Side-chain swaps in a nanobody against YoeB

The target is the putative mRNA interferase YoeB: MSLYNLKFTKKSFKDFQKLKSEKLDNKARKLWTELKNNPRPISSEKLVGNLKGCYSLRINIKHRLIYEIFEDEKIVLIISLSGHYE

The starting nanobody, numbered sequentially along its chain, is: DVQLQASGGGSVQAGGSLRLSCVASQNLSKFKEVGWYRQVPGSQRERVALIYEDVIIYAGSVEGRFTISRDNAKNSIYLQMNNLKPEDSAVYYCRAKGANDYWGQGTQVTVSS

Backbone model:
């Protein structure tokens, strides 16, 4: 029953503007809305390397939603919405 | 590679304040995530506060009382701790995260009733 609060980095906000121009904004919104209810959907992928501890959801063949979960604080931090990590 | 030196701990009465400092040996601006964690013996290390780029996140137990900041020009991370409680007693560790995780050596904070 727990809803998570979303927080967005400046990068993710800028990425969202790019997605809007590519008509992908509805897909992105659908994905992060799901994260509010379930931050670990089956389709999410746990990342390694520089992004160890982060998760990824595919937006399309080109873009991914990168995020981190802060369980105790009930926060999902949206880090990036564009391509592989830039 | 990167060395983090934590300082500023000590003993203080409940209601008091302390300011922790963490100095990095190299350019701190390369790290998008920096933070402070704390640990009491026998327990898991817990997150206290972090900065990820322009986003700041606090543990609920310290929100409103603690303030994290970073000064990239001085390669430093700070934790201002106000209205301290006995429950805040712990070893405090600073962290800088990128491709690798770097941790400071810890600084003890002890809060008396």
């Amino acid at each position: 029953m727990s809803l998570y609060n979303l927080k967005f980095t400046k990068k993710s906000f800028k990425d969202f503007q790019k997605l809007k121009s590519e008509k992908l904004d509805n897909k992105a919104r659908k994905l992060w809305t799901e994260l509010k209810n379930n931050p670990r959907p089956i389709s999410s992928e746990k990342l390694v390397g520089n992004l160890k501890g982060c998760y990824s959801l595919r937006i399309n063949i080109k873009h991914r939603l990168i995020y981190e979960i802060f369980e105790d604080e009930k926060i999902v931090l949206i880090i990036s919405l564009s391509g592989h990590y830039e | 590679d990167v060395q983090l030196q934590a300082s500023g701990g000590g003993s203080v009465q409940a209601g008091g304040s302390l300011r922790l400092s963490c100095v990095a040996s190299q350019n701190l601006s390369k790290f998008k995530e920096v933070g402070w964690y704390r640990q009491v013996p026998g327990s898991q290390r817990e997150r206290v506060a972090l900065i990820y780029e322009d986003v700041i996140i606090y543990a609920g137990s310290v929100e409103g009382r603690f303030t994290i900041s970073r000064d990239n020009a001085k390669n430093s991370i700070y934790l201002q701790m106000n209205n301290l409680k006995p429950e805040d007693s712990a070893v405090y560790y600073c962290r800088a995260k990128g491709a690798n995780d770097y941790w400071g050596q810890g600084t003890q904070v002890t809060v008396s009733s």

Every structure and effect described here is a prediction, and none rests on a binding measurement.

The first trial computes K97L against the parent, meaning the best design so far, and predicted binding is flat. Lys97, in the binder's CDR3, only grazes the target's Lys52, and leucine finds no lasting contact, so there seems to be little to lose. The parent stays.

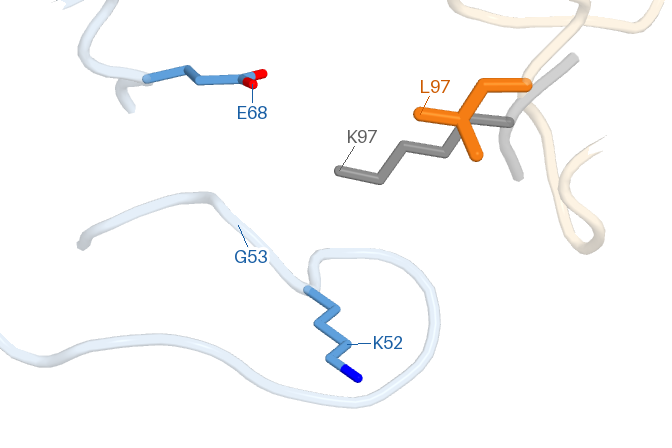
K97L near target Lys52, Gly53 and Glu68, with the old side chain gray, the new one orange and target residues blue, as in every close-up. Each close-up shows one of several predicted models, with close polar atoms joined by dashes; the text follows the consensus of the predictions, so the two can differ.

With the parent as reference, Y52W and K97R together are predicted to bind better. In CDR2, Tyr52 lies against the target's Thr9, Leu77 and Ile79. Tryptophan keeps the two hydrophobic contacts and adds a hydrogen bond to target Glu68. Arg97 forms a salt bridge to that glutamate, as does the binder's Lys32, which also hydrogen-bonds to the backbone of target Lys52. Surrounding the carboxylate with donors and positive charge probably helps, though neither swap can be credited alone. Both carry forward.

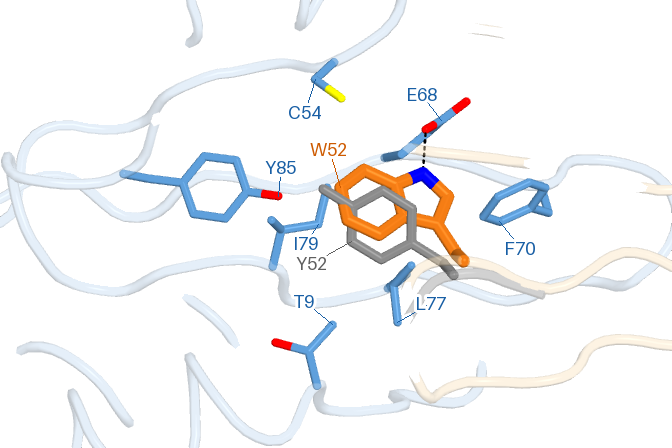
Y52W with target Thr9, Glu68, Leu77 and Ile79.

K32E is a predicted loss for binding. This CDR1 lysine bonds to the target's Glu68 and Lys52 backbone, whereas glutamate holds no stable contact. An acid cannot donate those hydrogen bonds and would be expected to repel Glu68. Lys32 is kept.

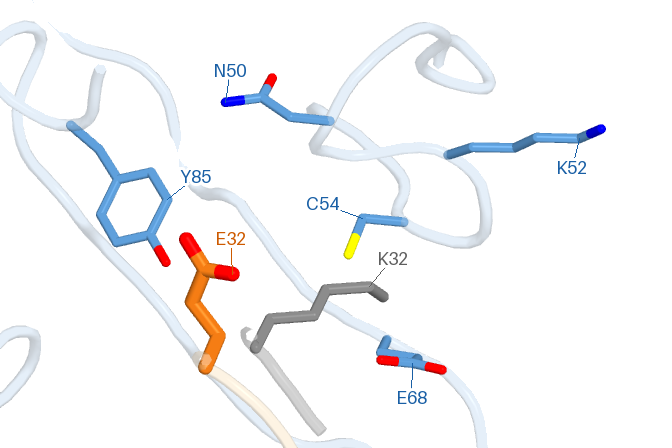
K32E with target Asn50, Lys52 and Glu68.

If you make E53D, predicted binding stays put. Glu53 in CDR2 rests against the target's Tyr85 and hydrogen-bonds to it, while the shorter aspartate merely brushes target Thr9. The binder's Lys32 also loses its salt bridge. These contacts apparently bring little net benefit here, and the parent is unchanged.

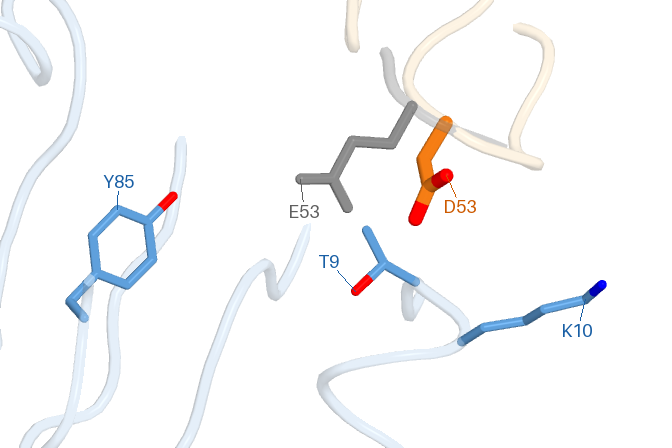
E53D with target Thr9, Lys10 and Tyr85.

Computed against the parent, I57G is strongly negative for binding. Ile57 in CDR2 nestles against the target's Phe70, Glu73 and Ile75, and with glycine the complex cannot be modelled reliably. Removing the side chain probably strips away essential hydrophobic packing, so the swap is dropped.

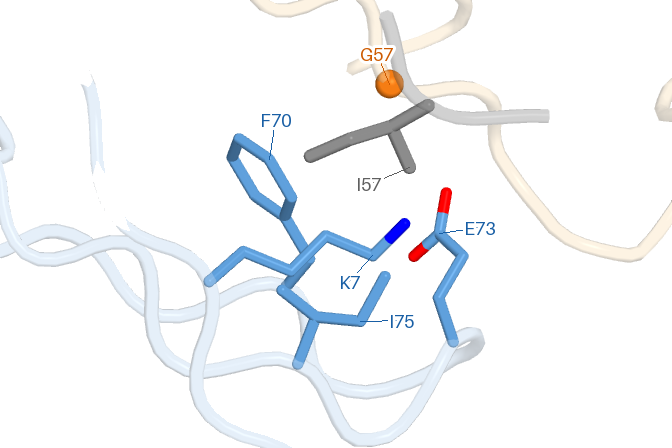
I57G with target Phe70, Glu73 and Ile75.

Taking the same parent, I57E is predicted to bind far worse, again without a trustworthy arrangement of the two proteins. Glutamate would bring a charge against the target's nonpolar Phe70 and Ile75, and close to its acidic Glu73. Both results suggest that this position needs hydrophobic bulk. Ile57 remains.

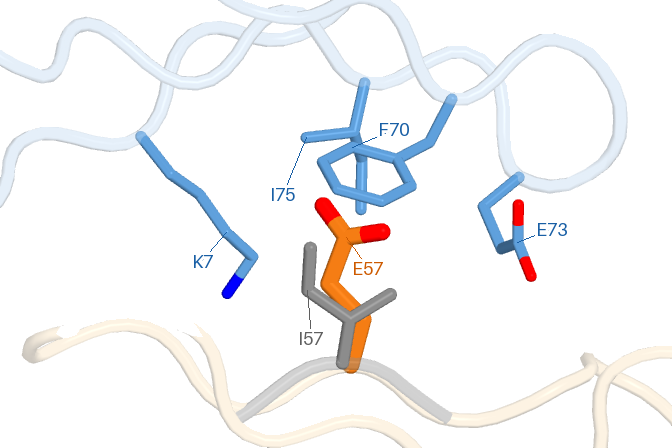
I57E laid onto the parent's pose, with target Phe70, Glu73 and Ile75.

V55I is a loss for computed binding. Val55 in CDR2 fits against the target's Lys7, Thr9 and Leu77. Isoleucine trades Thr9 for Phe8, and the binder's Lys32 loses its bridge to target Glu68. The site may be too snug for an extra carbon, and valine is retained.

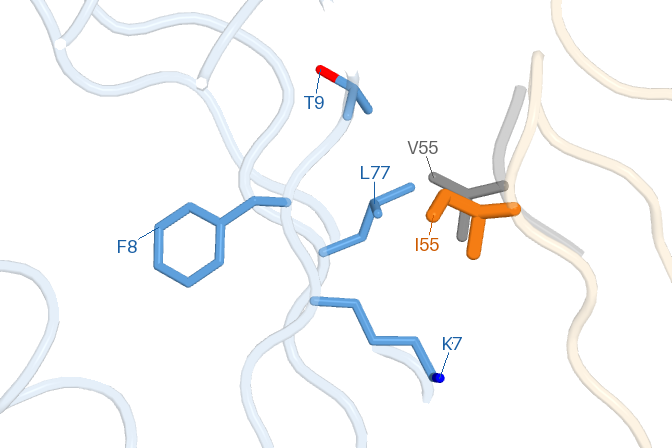
V55I with target Lys7, Phe8, Thr9 and Leu77.

Make W52M, and predicted binding holds about level. Methionine gives up tryptophan's hydrogen bond to target Glu68 and its contact with Ile79, but sits against Phe70 and Leu77. A flexible nonpolar chain can seemingly compensate, which suggests that the hydrogen bond is dispensable. The parent keeps Trp52.

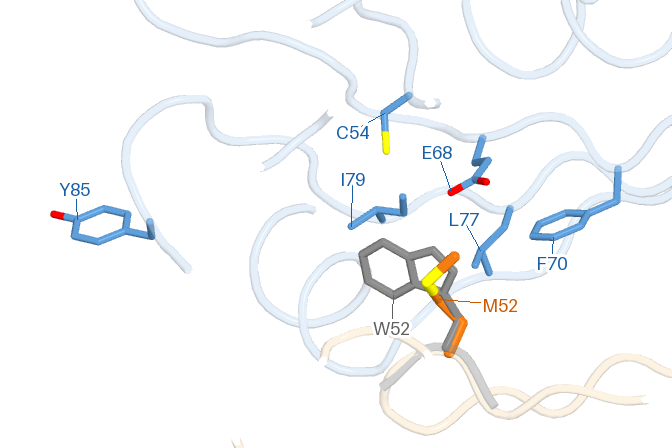
W52M with target Glu68, Phe70, Leu77 and Ile79.

The computed effect of L50V against the parent is positive for binding. Leu50 in CDR2 presses against the target's Phe70, which the shorter valine hardly reaches. The contacts do not explain the gain, although a smaller residue might let its neighbours settle better. Val50 joins the parent.

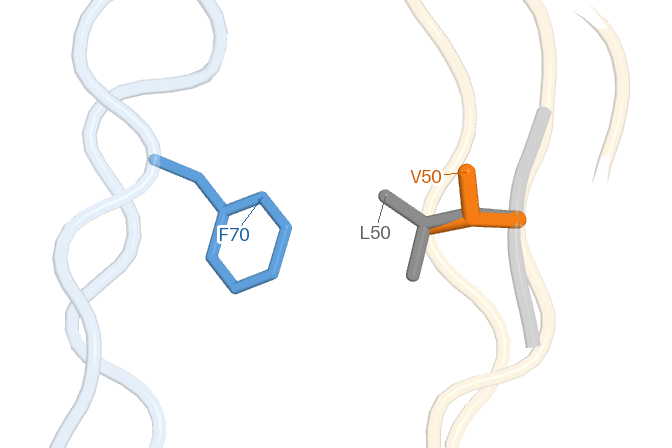
L50V with target Phe70.

Relative to this parent, E53A is predicted to bind far better. Alanine abandons glutamate's hydrogen bond and packing with target Tyr85 and only skims Thr9. Aspartate also left Tyr85, without benefit, so the gain may come from shedding the negative charge or from alanine's smaller size. In the new model, the binder's Trp52 lies against Tyr85. Ala53 carries forward.

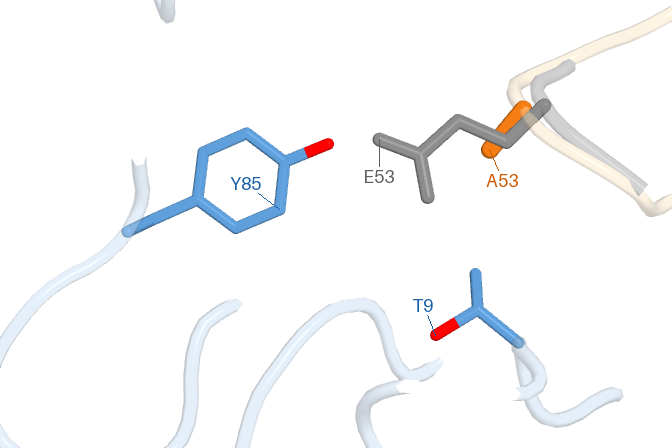
E53A with target Thr9 and Tyr85.

A99S is predicted to be binding-neutral. Ala99 in CDR3 hydrogen-bonds through its backbone to the target's Asn50, while serine makes only a glancing contact there. That bond seems to count for little, and the parent stands.

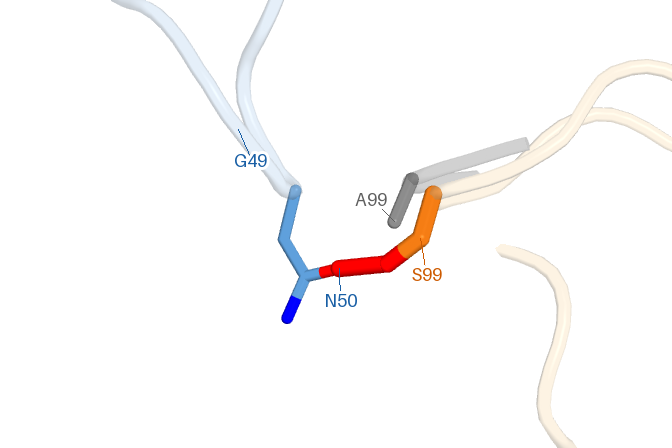
A99S with target Gly49 and Asn50.

If you make D54Y, predicted binding falls steeply. Asp54 in CDR2 tucks against the target's Thr9 and Lys10 and hydrogen-bonds to the Lys10 backbone. With tyrosine, no dependable complex emerges. A compact carboxylate suits a backbone NH beside a lysine, whereas an aromatic ring probably crowds the site. Asp54 stays.

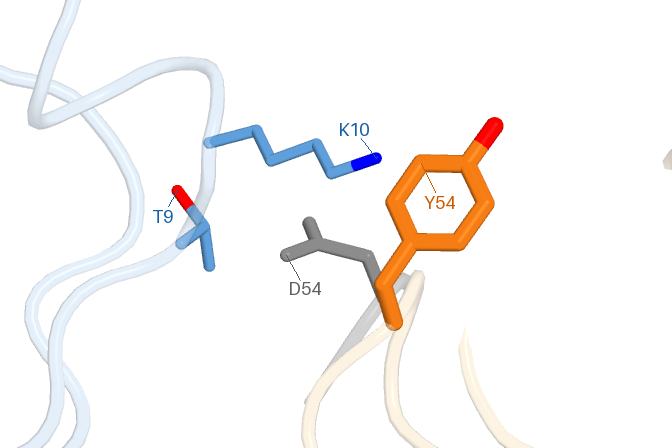
D54Y with target Thr9 and Lys10.

Computed together against the parent, D54W and Y58N are strongly negative for binding. The binding mode is again uncertain. Tyr58 in CDR2 has only a faint contact with target Glu73, so the bulky replacement of Asp54 is the likelier cause, though this trial cannot separate the two. Neither is kept.

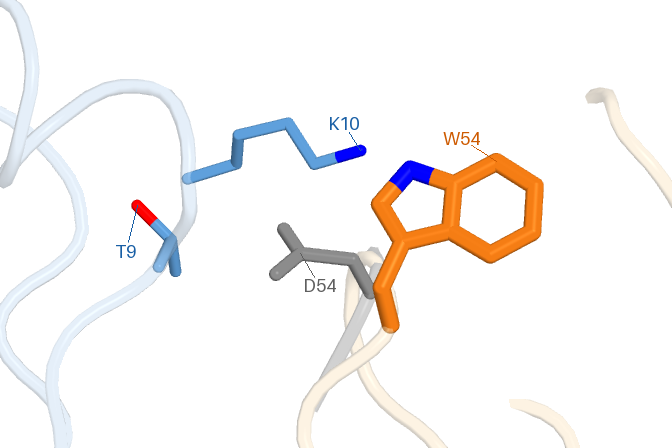
D54W with target Thr9 and Lys10.

K32E, now tried on the parent carrying Val50 and Ala53, is predicted to be far worse. Here Lys32 hydrogen-bonds to the backbones of target Asn50 and Lys52. Glutamate bonds to target Tyr85 instead, and the binder's Trp52 loses its contact with that ring. Both trials of this swap suggest that the target loop wants a positive hydrogen-bond donor, and lysine is retained.

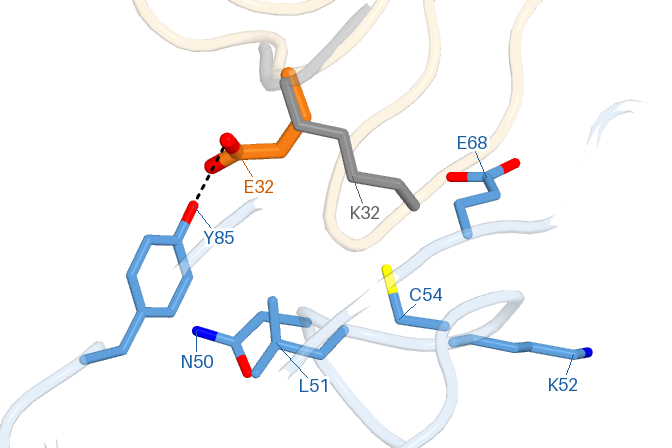
K32E with target Asn50, Lys52, Glu68 and Tyr85.

I56V with R97Y is a predicted loss for binding. In CDR2, Val56 gains a backbone hydrogen bond to target Lys7, which Ile56 only grazes. Tyr97, however, forfeits arginine's salt bridge to target Glu68 and its hydrogen bond to the Lys52 backbone. The binder's Lys32 also releases target Asn50, and Trp52 leaves target Tyr85. Losing arginine is the plausible cause, but the swaps are not tested separately, and both are dropped.

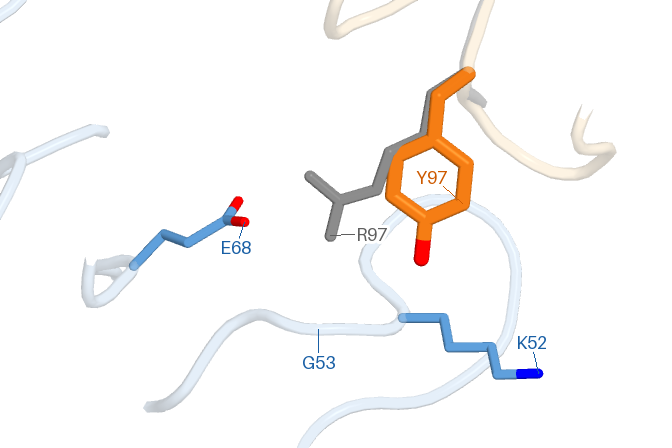
R97Y with target Lys52, Gly53 and Glu68.

Make G98R, and expected binding is about the same. Gly98 in CDR3 brushes the target's Gly49 and Asn50, and arginine does no more than brush Asn50. Added positive charge seems to achieve little without a partner, so the parent stays.

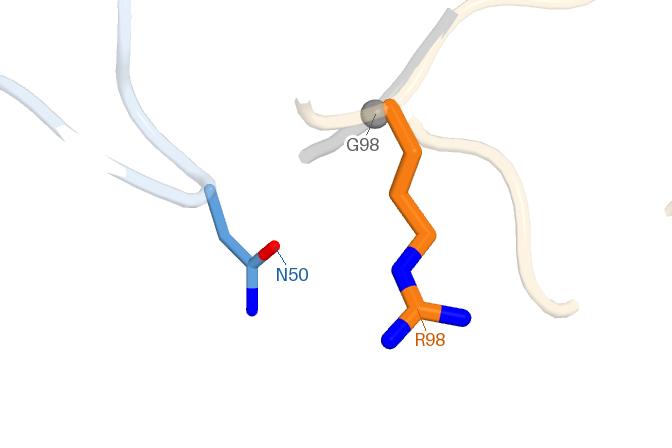
G98R with target Asn50.

Set against the parent, I56E is flat for computed binding. Like valine, glutamate makes a backbone hydrogen bond to target Lys7 where isoleucine has only a slight contact. Such a bond needs no particular side chain, and this one probably points away from the target. Ile56 is kept.

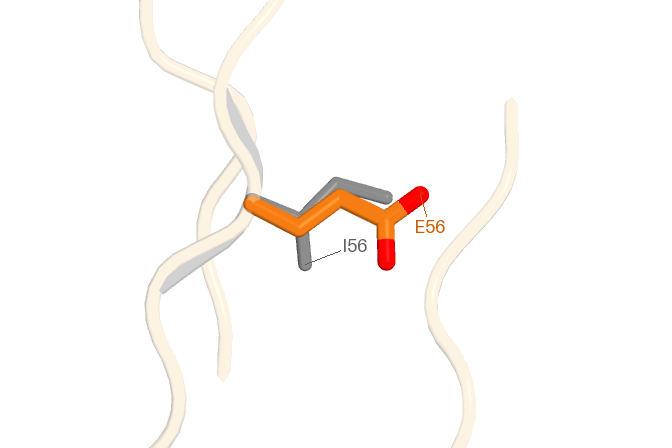
I56E, with no target residue close enough to be drawn.

With the parent as reference, R97G is predicted to bind worse. Glycine loses arginine's bonds to target Glu68 and the Lys52 backbone. The binder's Lys32 picks up a bridge to Glu68 but lets go of target Asn50, and Trp52 leaves target Tyr85. This single swap supports an anchoring role for Arg97, which is retained. The earlier tolerance of leucine fits, since the lysine it replaced made no such bonds.

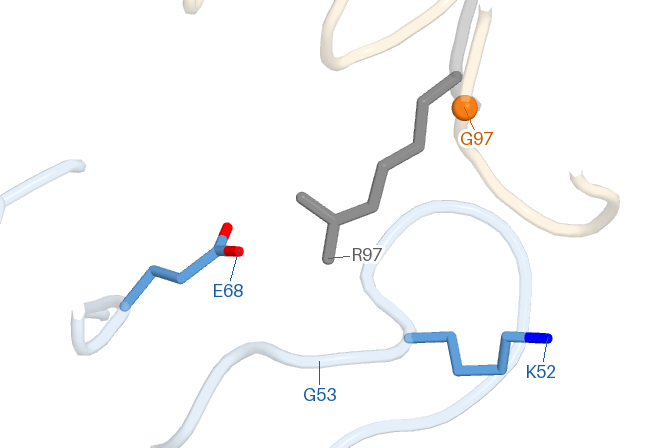
R97G with target Lys52, Gly53 and Glu68.

The best design overall carries L50V, Y52W, E53A and K97R. Its interface is modelled with confidence, and it is predicted to bind far better than the starting nanobody.

Its sequence is: DVQLQASGGGSVQAGGSLRLSCVASQNLSKFKEVGWYRQVPGSQRERVAVIWADVIIYAGSVEGRFTISRDNAKNSIYLQMNNLKPEDSAVYYCRARGANDYWGQGTQVTVSS

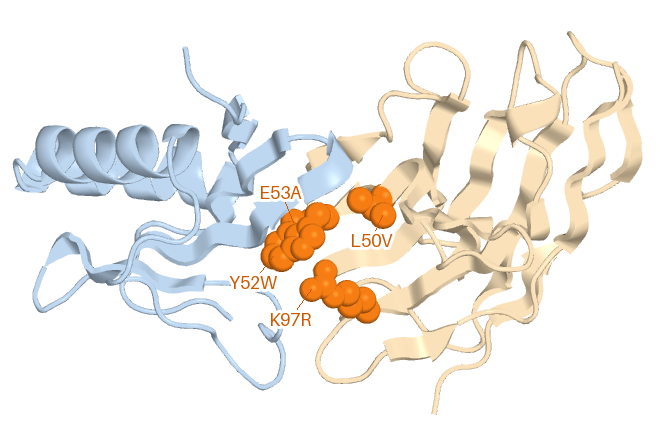
The final complex, with the target pale blue, the binder pale orange and the side chains that differ from the start as orange spheres.

The predictions favor a binder that covers the target's strand residues Phe70, Ile75, Leu77 and Ile79 with well-fitted nonpolar side chains: isoleucine at binder position 57, valine at 55, and tryptophan or methionine at 52. Smaller residues are preferred alongside, valine at 50 and alanine at 53. Around this patch, the models favor Asp54 against the target's Lys10 backbone, Lys32 against its Asn50 and Lys52 backbones, and Arg97 paired with its Glu68. The binder's framework Arg47 also contacts target Phe70 and Glu73, though no trial tests it.

The predictions argue against an acid at binder positions 32, 53 or 57, glycine at 57 or 97, a large aromatic at 54, and extra bulk at 55. Positions 56, 98 and 99 tolerate the single swaps tried, with no predicted gain.